Tuning a nanobody against a DUF3108 domain protein

The nanobody covered a patch of strands and adjoining loops on a DUF3108 domain-containing protein from Paramagnetospirillum kuznetsovii, a surface of hydrophobic side chains mixed with charged and polar ones. All structures and outcomes here were computed, and none was tested experimentally.

Target: MQGSVFPSFRRHLVAALLTLLAVPAMAEPGFPPPQTLSFDIIRHDDIIGSHTIAVTQNQGRHEITIDVKVAVTVFGIVAYRFKQHGVEYWDGGKLKSLSFETNDNGDKFNVTGEASPGYIKIAANAETFHYGMLPLTTMWRPAPLAATQILDPSDGKSYKIAVTDLGMETISVRGQLVQARHWRWDGEFKRDLWYDATGALIQGHIVGDDGSDVYLRLK

Starting nanobody: DVQLVESGGGSVQAGGSLRLSCAASGRTSSISIMAWFRQAPGKEREFVVAIQWYSGPTSYADSVKGRFTISVDNAKDTVYLQMNSLKPEDTAVYYCAAITRPKSIDPEFDYWGLGTQVTVSS

Here is the predicted structure of the unmutated complex.
């Protein structure tokens, strides 16, 4: 029941508090801050490509944009080429949808996903798949410790993994020593991933299906 | 599951020409790159030339640029090496090789022929 003769001072304080509580563009739990992270992709000390993660946020909605380009040259001729562009749409900390275009050395994938509580419907080229909600292989954040499967938007398929939290390490990033949390995926995807205190990816080590070692080095 | 068979080797005098062939069979649709390598006695095998199987870009070792030309006939699944202005230092066993793993970030030549001898006398 509102019937105060002089409520305006309290309402001005409440309005000021609501203004103070309307904080823009802060990092949400489980998301790195809004930013663009650019990595060189390194094989045998050579730059073979780039990996870009762009995080944007509007209140509780996040858009994660992934761009990957790889060209591996053997004896002066390109022997392998990979190109990917993808976007993940998140709302309230939950995946809503994704859209990825991947060209893996001539094999093309167009993958879209629409999430509902507890599951995701994937369209990969002409096929449709249904999965329980899974973490994604896109590396911008760690997979949960309990995860035993992971969804790859590159081809729309799920893969078996085991996740280990190896704790804090000191690493060199841009010539400076920084503290990072070291996460490891094992199984069908082999990754070592380092995240800074804000949750941003700052280093990666990828072991490909052929046993090759590839590093993500923050530019 | 790719087989590579070289032919066209032989003896020639310096300044002469030879044409090598490499016939591919089996799962030839999996080939992405074909190359020629050579090995002289007591030497390490060295790269000569490569070609993208379908798209055509090439790369030549400096020692053969302007003298050697690679080409592909995809209808015959065959790659050719035209060798002109041959020198005694071109004497070697010539090997055909293929990369067949297009989804490998660390690609390597998976299949090799048995080689064909080229001898260039002065």
């Amino acid at each position: 029941m509102q019937g105060s003769v002089f409520p305006s001072f309290r309402r001005h304080l409440v309005a000021a508090l609501l203004t103070l509580l309307a904080v823009p563009a802060m990092a949400e739990p489980g998301f790195p801050p809004p930013q663009t992270l650019s990595f060189d992709i390194i094989r045998h000390d050579d730059i073979i490509g780039s990996h870009t993660i762009a995080v944007t946020q509007n209140q509780g909605r996040h858009e994660i944009t992934i761009d990957v380009k790889v060209a591996v040259t053997v004896f002066g001729i390109v022997a392998y080429r990979f190109k990917q562009h993808g976007v993940e749409y998140w709302d309230g900390g939950k995946l809503k949808s994704l859209s990825f275009e991947t060209n893996d050395n001539g094999d093309k994938f167009n993958v879209t996903g629409e999430a509902s509580p507890g599951y995701i419907k994937i369209a990969a080229n002409a096929e449709t798949f249904h999965y329980g909600m899974l973490p994604l292989t896109t590396m911008w954040r760690p997979a949960p410790l309990a995860a035993t499967q992971i969804l790859d938007p590159s081809d729309g398929k799920s893969y078996k993994i085991a996740v280990t939290d190896l704790g804090m390490e000191t690493i060199s990033v841009r010539g400076q020593l920084v503290q990072a949390r070291h996460w490891r995926w094992d199984g069908e995807f082999k990754r070592d991933l380092w995240y800074d205190a804000t949750g941003a990816l700052i280093q990666g080590h990828i072991v490909g299906d052929d046993g090759s070692d590839v590093y993500l080095r923050l530019k | 599951d790719v087989q590579l068979v070289e032919s066209g080797g032989g003896s020639v005098q310096a300044g002469g020409s030879l044409r090598l062939s490499c016939a591919a069979s089996g799962r030839t649709s999996s080939i992405s790159i074909m190359a020629w390598f050579r090995q002289a006695p007591g030497k390490e095998r060295e790269f000569v030339v490569a070609i993208q199987w379908y798209s055509g870009p090439t790369s030549y070792a400096d020692s053969v640029k302007g003298r050697f030309t690679i080409s592909v006939d995809n209808a015959k699944d065959t790659v050719y090496l035209q060798m002109n202005s041959l020198k005694p230092e071109d004497t070697a066993v010539y090997y055909c090789a293929a990369i067949t793993r297009p989804k490998s970030i660390d690609p390597e030549f998976d299949y090799w022929g048995l080689g064909t001898q080229v001898t260039v006398s002065s």

Numbering is sequential along each chain, with no antibody scheme applied. At the start, the binder's framework, CDR1 and CDR2 met the target from Phe75 to Ala79, while CDR3 reached from there to target Arg43, Asp107 and Asp210. Each design was built on and compared with the best one so far, the parent.

The first design paired Ser59→Tyr in CDR2 with Pro102→Trp in CDR3, and seemed to hurt predicted binding badly. Ser59 had hydrogen-bonded to the backbone of target Phe75 and rested on Gly76, while Pro102 only grazed target Tyr80 and Asn105. The variant could not be placed reliably on the target. Either large ring may have caused crowding.

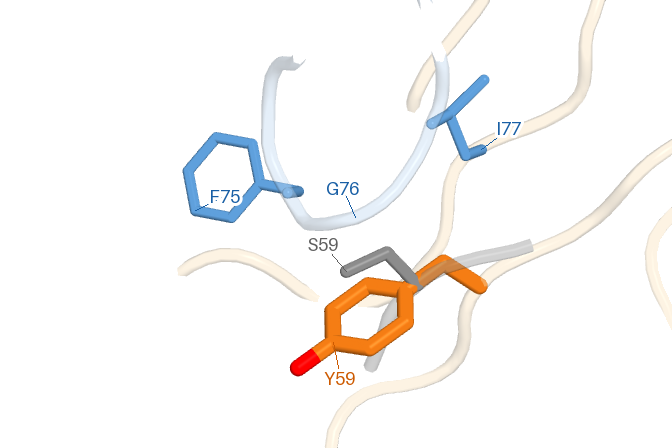
Ser59→Tyr by target Phe75, Gly76 and Ile77, with the old side chain gray, the new one orange and target residues blue. In every panel, a dashed line is a polar contact in that particular model; the discussion ignores those that don't recur across predictions.

With Ile33→Tyr in CDR1 and Gln52→Val in CDR2, the predicted advantage went to the parent by a wide margin. Ile33 had lain against target Ile77 and Ala79, and Gln52 had touched Ile77 and hydrogen-bonded to the Val78 backbone. No dependable complex emerged. Valine cannot make that side-chain bond, and tyrosine may have been too bulky.

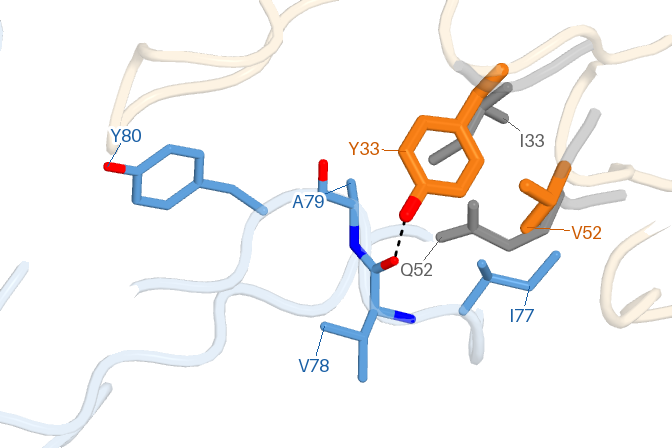
Ile33→Tyr and Gln52→Val beside target Ile77, Val78, Ala79 and Tyr80.

The design carrying Pro102→Val and Lys103→Ile in CDR3 was predicted to underperform the parent. Val102 and binder Arg101 gained backbone-involving hydrogen bonds with target Asn105. However, Lys103's salt bridge to target Asp107 disappeared, Ile103 hardly reached Asp104 or Asp107, and binder Ala50 lost contact with target Ile77. Removing a positive charge beside two aspartates probably outweighed the gains.

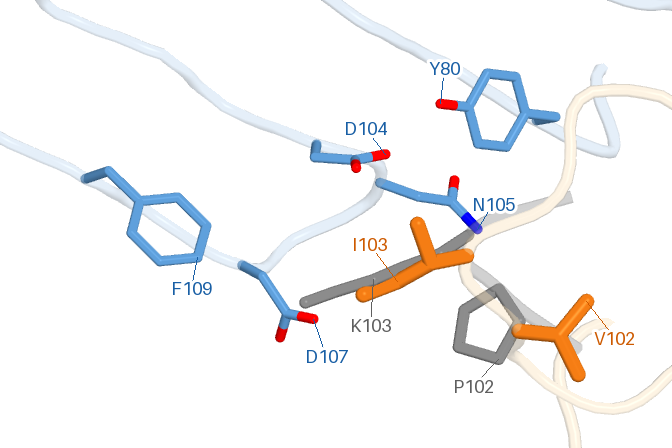
Pro102→Val and Lys103→Ile near target Tyr80, Asp104, Asn105 and Asp107.

Together, Ser32→Ile in CDR1, Ala50→Leu in CDR2 and Pro107→Gly in CDR3 were predicted to weaken binding greatly. Ser32 had only brushed target Ala79, but Ala50 had sat against Ile77, and Pro107 against Val72 and Ala79. The variant's position was too uncertain to read contacts from. Glycine would remove packing surface and loosen the loop, while either larger side chain might not fit.

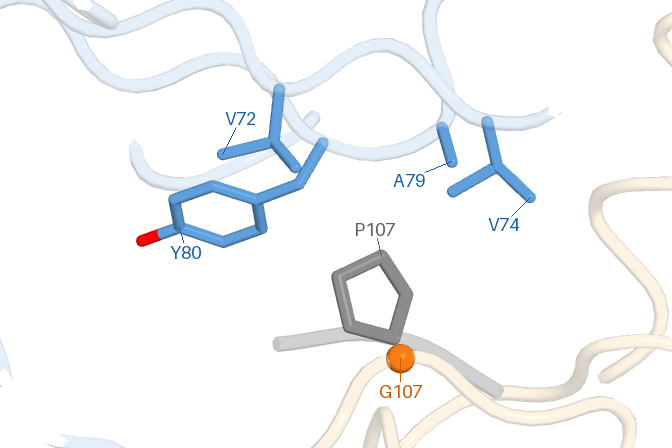
Pro107→Gly, laid onto the parent's pose, with target Val72, Val74, Ala79 and Tyr80.

Next came Ile51→Asn, Pro57→Glu and Thr58→Ala in CDR2, which appeared to leave modeled binding about the same. All three original residues had merely skimmed target Ile77. Glu57 and Ala58 still did, Asn51 made no lasting contact, and binder Ala50 slipped off Ile77. These positions seemed peripheral, and the parent stayed.

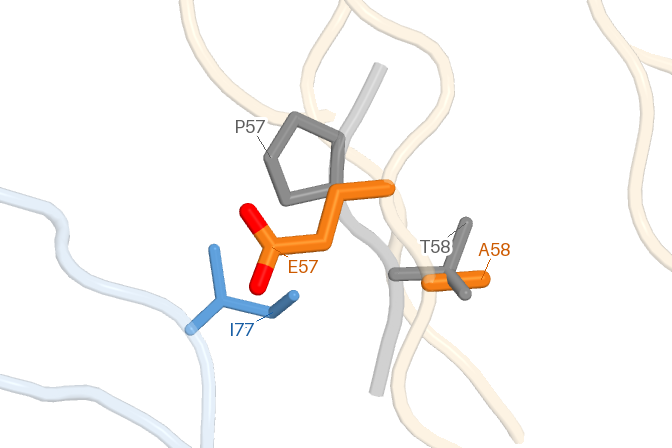
Pro57→Glu and Thr58→Ala next to target Ile77.

Combining Ser32→Asn, Gln52→Glu and, in CDR3, Asp106→Glu seemed to help predicted binding. Asn32 turned a glancing contact into a hydrogen bond with the backbone of target Ala79. Glu52 stayed on Ile77 and exchanged the Val78 hydrogen bond for a salt bridge to Arg81. Glu106 kept the Arg43 salt bridge and Ser212 contact, and hydrogen-bonded to His44 in place of the old backbone bond to Asp210. Binder Pro107 also picked up target Val74. Longer reach and matched charges plausibly helped, though no mutation was tested alone. This became the parent.

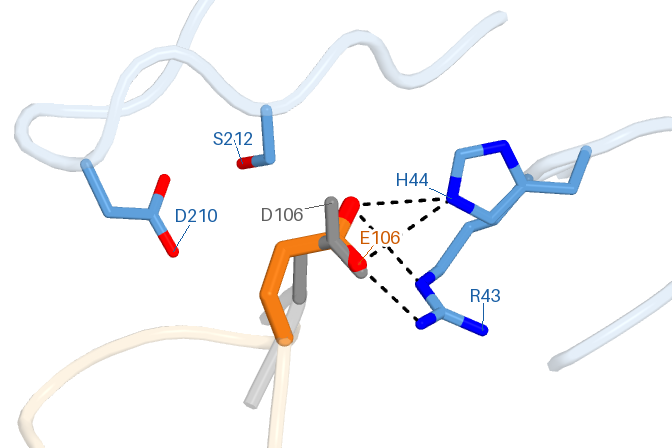
Asp106→Glu among target Arg43, His44, Asp210 and Ser212.

For Ser59→Arg with Ser104→Ile in CDR3, the predicted comparison strongly favored the parent. The serines had hydrogen-bonded to the target's Phe75 backbone and Asp210, respectively, and without them no credible pose was found. Each swap replaced a small hydroxyl-bearing side chain with something much larger, so either could have been responsible.

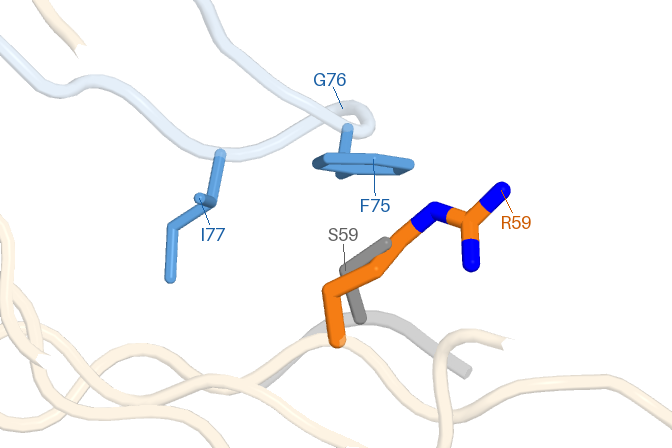
Ser59→Arg beside target Phe75, Gly76 and Ile77.

A binder with Arg101→Tyr and Ser104→Ala, both in CDR3, was predicted to fall far short of the parent. Arg101 had bonded to the backbone of target Asn105, and Ser104 to Asp210. The placement was again unreliable. Alanine adds no bulk, so any harm at 104 more likely came from the missing hydroxyl, though Tyr101 could also have been the cause.

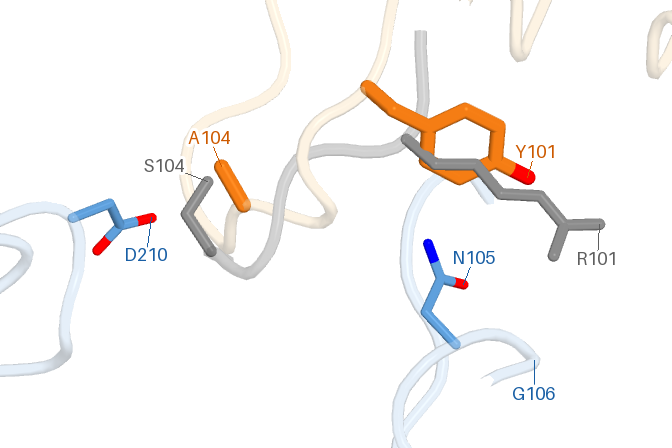
Arg101→Tyr and Ser104→Ala with target Asn105, Gly106 and Asp210.

In the calculations, Ser59→Thr plus Arg101→Thr weakened binding. Thr59 preserved the hydrogen bond to target Phe75, but leaned on Phe75 and Ile77 instead of Gly76. Thr101 scarcely reached target Asn105, losing arginine's bond to its backbone. That loss, or the added methyl at 59, could explain the decline.

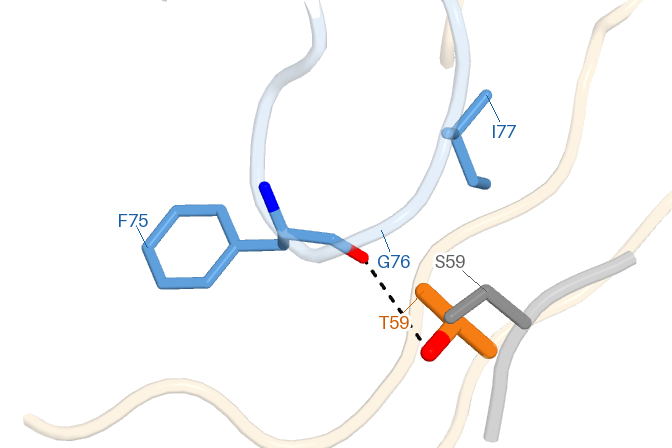
Ser59→Thr against target Phe75, Gly76 and Ile77.

Modeled together, Ile51→Val, Pro57→Lys and Ser59→Glu appeared to impair binding. Val51 lost a faint contact with target Ile77, and Lys57 remained marginal. Glu59 lay against target Gly76 and Ile77 without bonding to Phe75. Since 51 and 57 had tolerated other changes, I suspected 59: a carboxylate cannot donate a hydrogen bond as serine does.

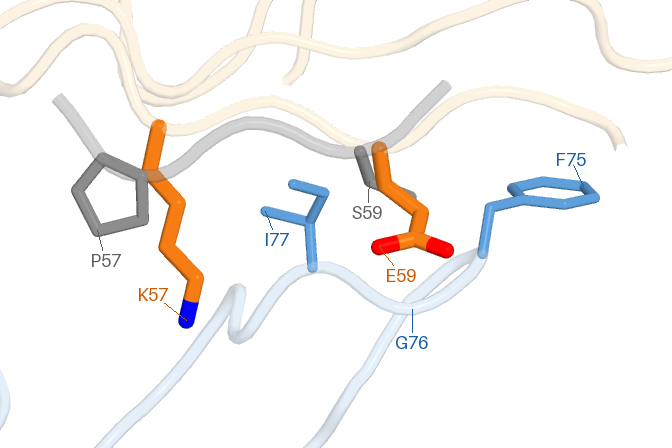
Pro57→Lys and Ser59→Glu near target Phe75, Gly76 and Ile77.

The CDR3 pair Pro102→Ile and Ile105→Val seemed to improve predicted binding. Pro102 had no steady contact in this parent, whereas Ile102 made a backbone hydrogen bond to target Asn105, as Val102 had. Proline lacks a backbone NH, which may explain the difference. Val105 kept isoleucine's backbone bond to target Arg43 and lost the one to Asp210, while its packing spread from Ile48 and Val214 to include Arg43, Val72 and Tyr80. Binder Glu106 settled against target His44, and Pro107 traded Val74 for Tyr80. The smaller valine may have seated the loop better. Both mutations joined the parent.

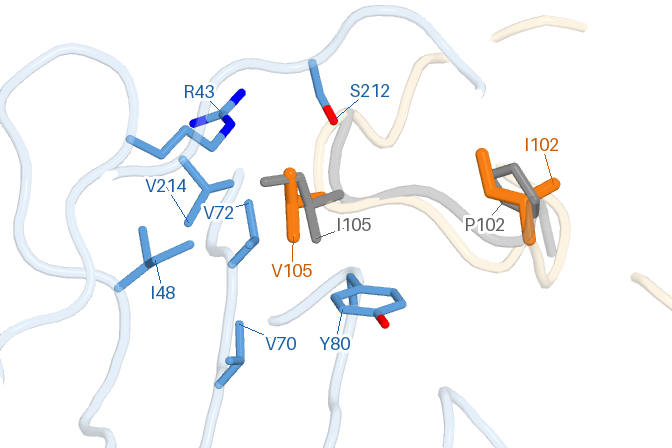
Pro102→Ile and Ile105→Val with target Arg43, Ile48, Val72, Tyr80 and Val214.

Against that parent, Ser59→Asn with Val105→Pro was at a large predicted disadvantage. Asn59 still bonded to target Phe75 but moved from Gly76 to Ile77. Pro105 retained the Arg43 backbone bond and Tyr80 contact and touched Ser212, but no longer packed against Arg43, Ile48, Val72 or Val214. Binder Glu106 also let go of target His44. New contacts from binder Ile99 and Pro107 to target Val74 apparently could not make up for the vacated hydrophobic pocket.

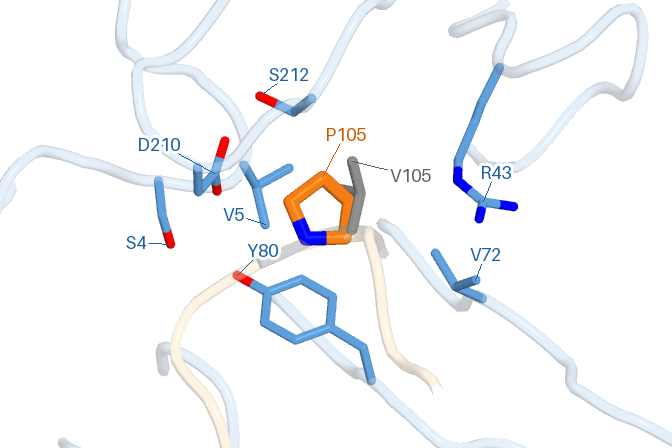
Val105→Pro near target Arg43, Val72, Tyr80, Asp210 and Ser212.

The design with Ser59→Tyr and the reversion Ile102→Pro was predicted to perform far below the parent. It gave no trustworthy pose, so neither the bond from 59 to target Phe75 nor that from 102 to Asn105 could be confirmed. Earlier parents had docked with Pro102, making tyrosine the likelier cause.

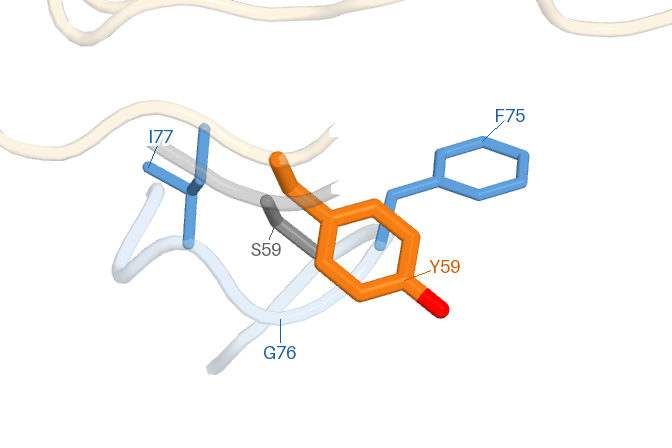
Ser59→Tyr alongside target Phe75, Gly76 and Ile77.

Ile51→Met with Ser59→Asp was predicted to weaken binding. Met51, like isoleucine, only grazed target Ile77. Asp59 touched Phe75, Gly76 and Ile77 but lost the hydrogen bond, as glutamate had. Binder Ile99 gained target Val74, while Ala50 lost Ile77. An acid without a polar partner probably suited this spot poorly.

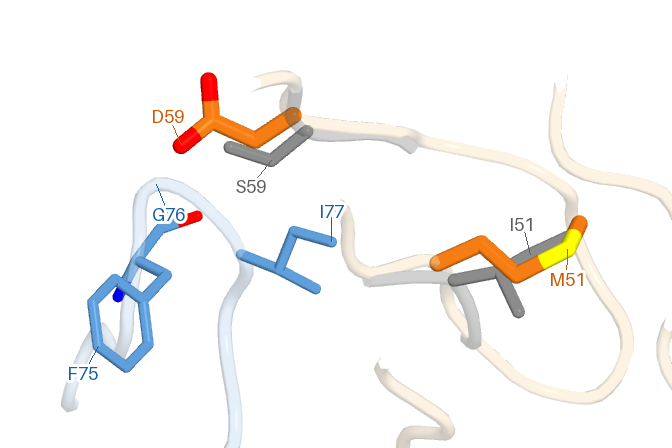
Ile51→Met and Ser59→Asp by target Phe75, Gly76 and Ile77.

The best design overall carried Ser32→Asn, Gln52→Glu, Pro102→Ile, Ile105→Val and Asp106→Glu. It was predicted to bind far better than the start, with moderate confidence in its interface.

Final nanobody: DVQLVESGGGSVQAGGSLRLSCAASGRTSSINIMAWFRQAPGKEREFVVAIEWYSGPTSYADSVKGRFTISVDNAKDTVYLQMNSLKPEDTAVYYCAAITRIKSVEPEFDYWGLGTQVTVSS

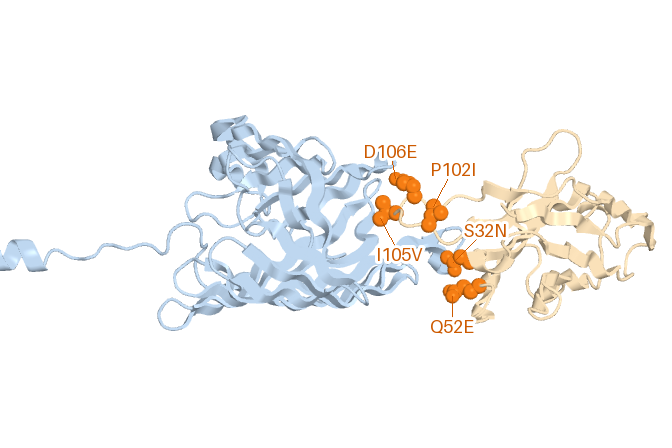
The final complex, with the target pale blue, the binder pale orange and side chains that differ from the start as orange spheres.

For this target, the predictions favor a hydrophobic core: binder Phe37, Phe47 and Phe109 around target Phe75, Ile33 and Ala50 on Ile77, Pro107 on Val72, Ala79 and Tyr80, and a compact branched residue at 105 against Ile48, Val72, Tyr80 and Val214. Around it they favor matched charges, with binder Glu52 facing target Arg81, Glu106 facing Arg43 and His44, and Lys103 facing Asp107. They also favor hydrogen bonds from binder Asn32 to target Ala79, Ser104 to Asp210, and a non-proline backbone at 102 to Asn105. Binder positions 51, 57 and 58 looked permissive.

Mutations always came in groups, so individual blame remains inferred. Still, the predictions favor keeping Ser59, since every design replacing it fared worse even when its hydrogen bond survived, and keeping Arg101 and Ser104. They argue against extra bulk at 33 or 50, valine at 52, losing the charge at 103, proline at 105 and glycine at 107.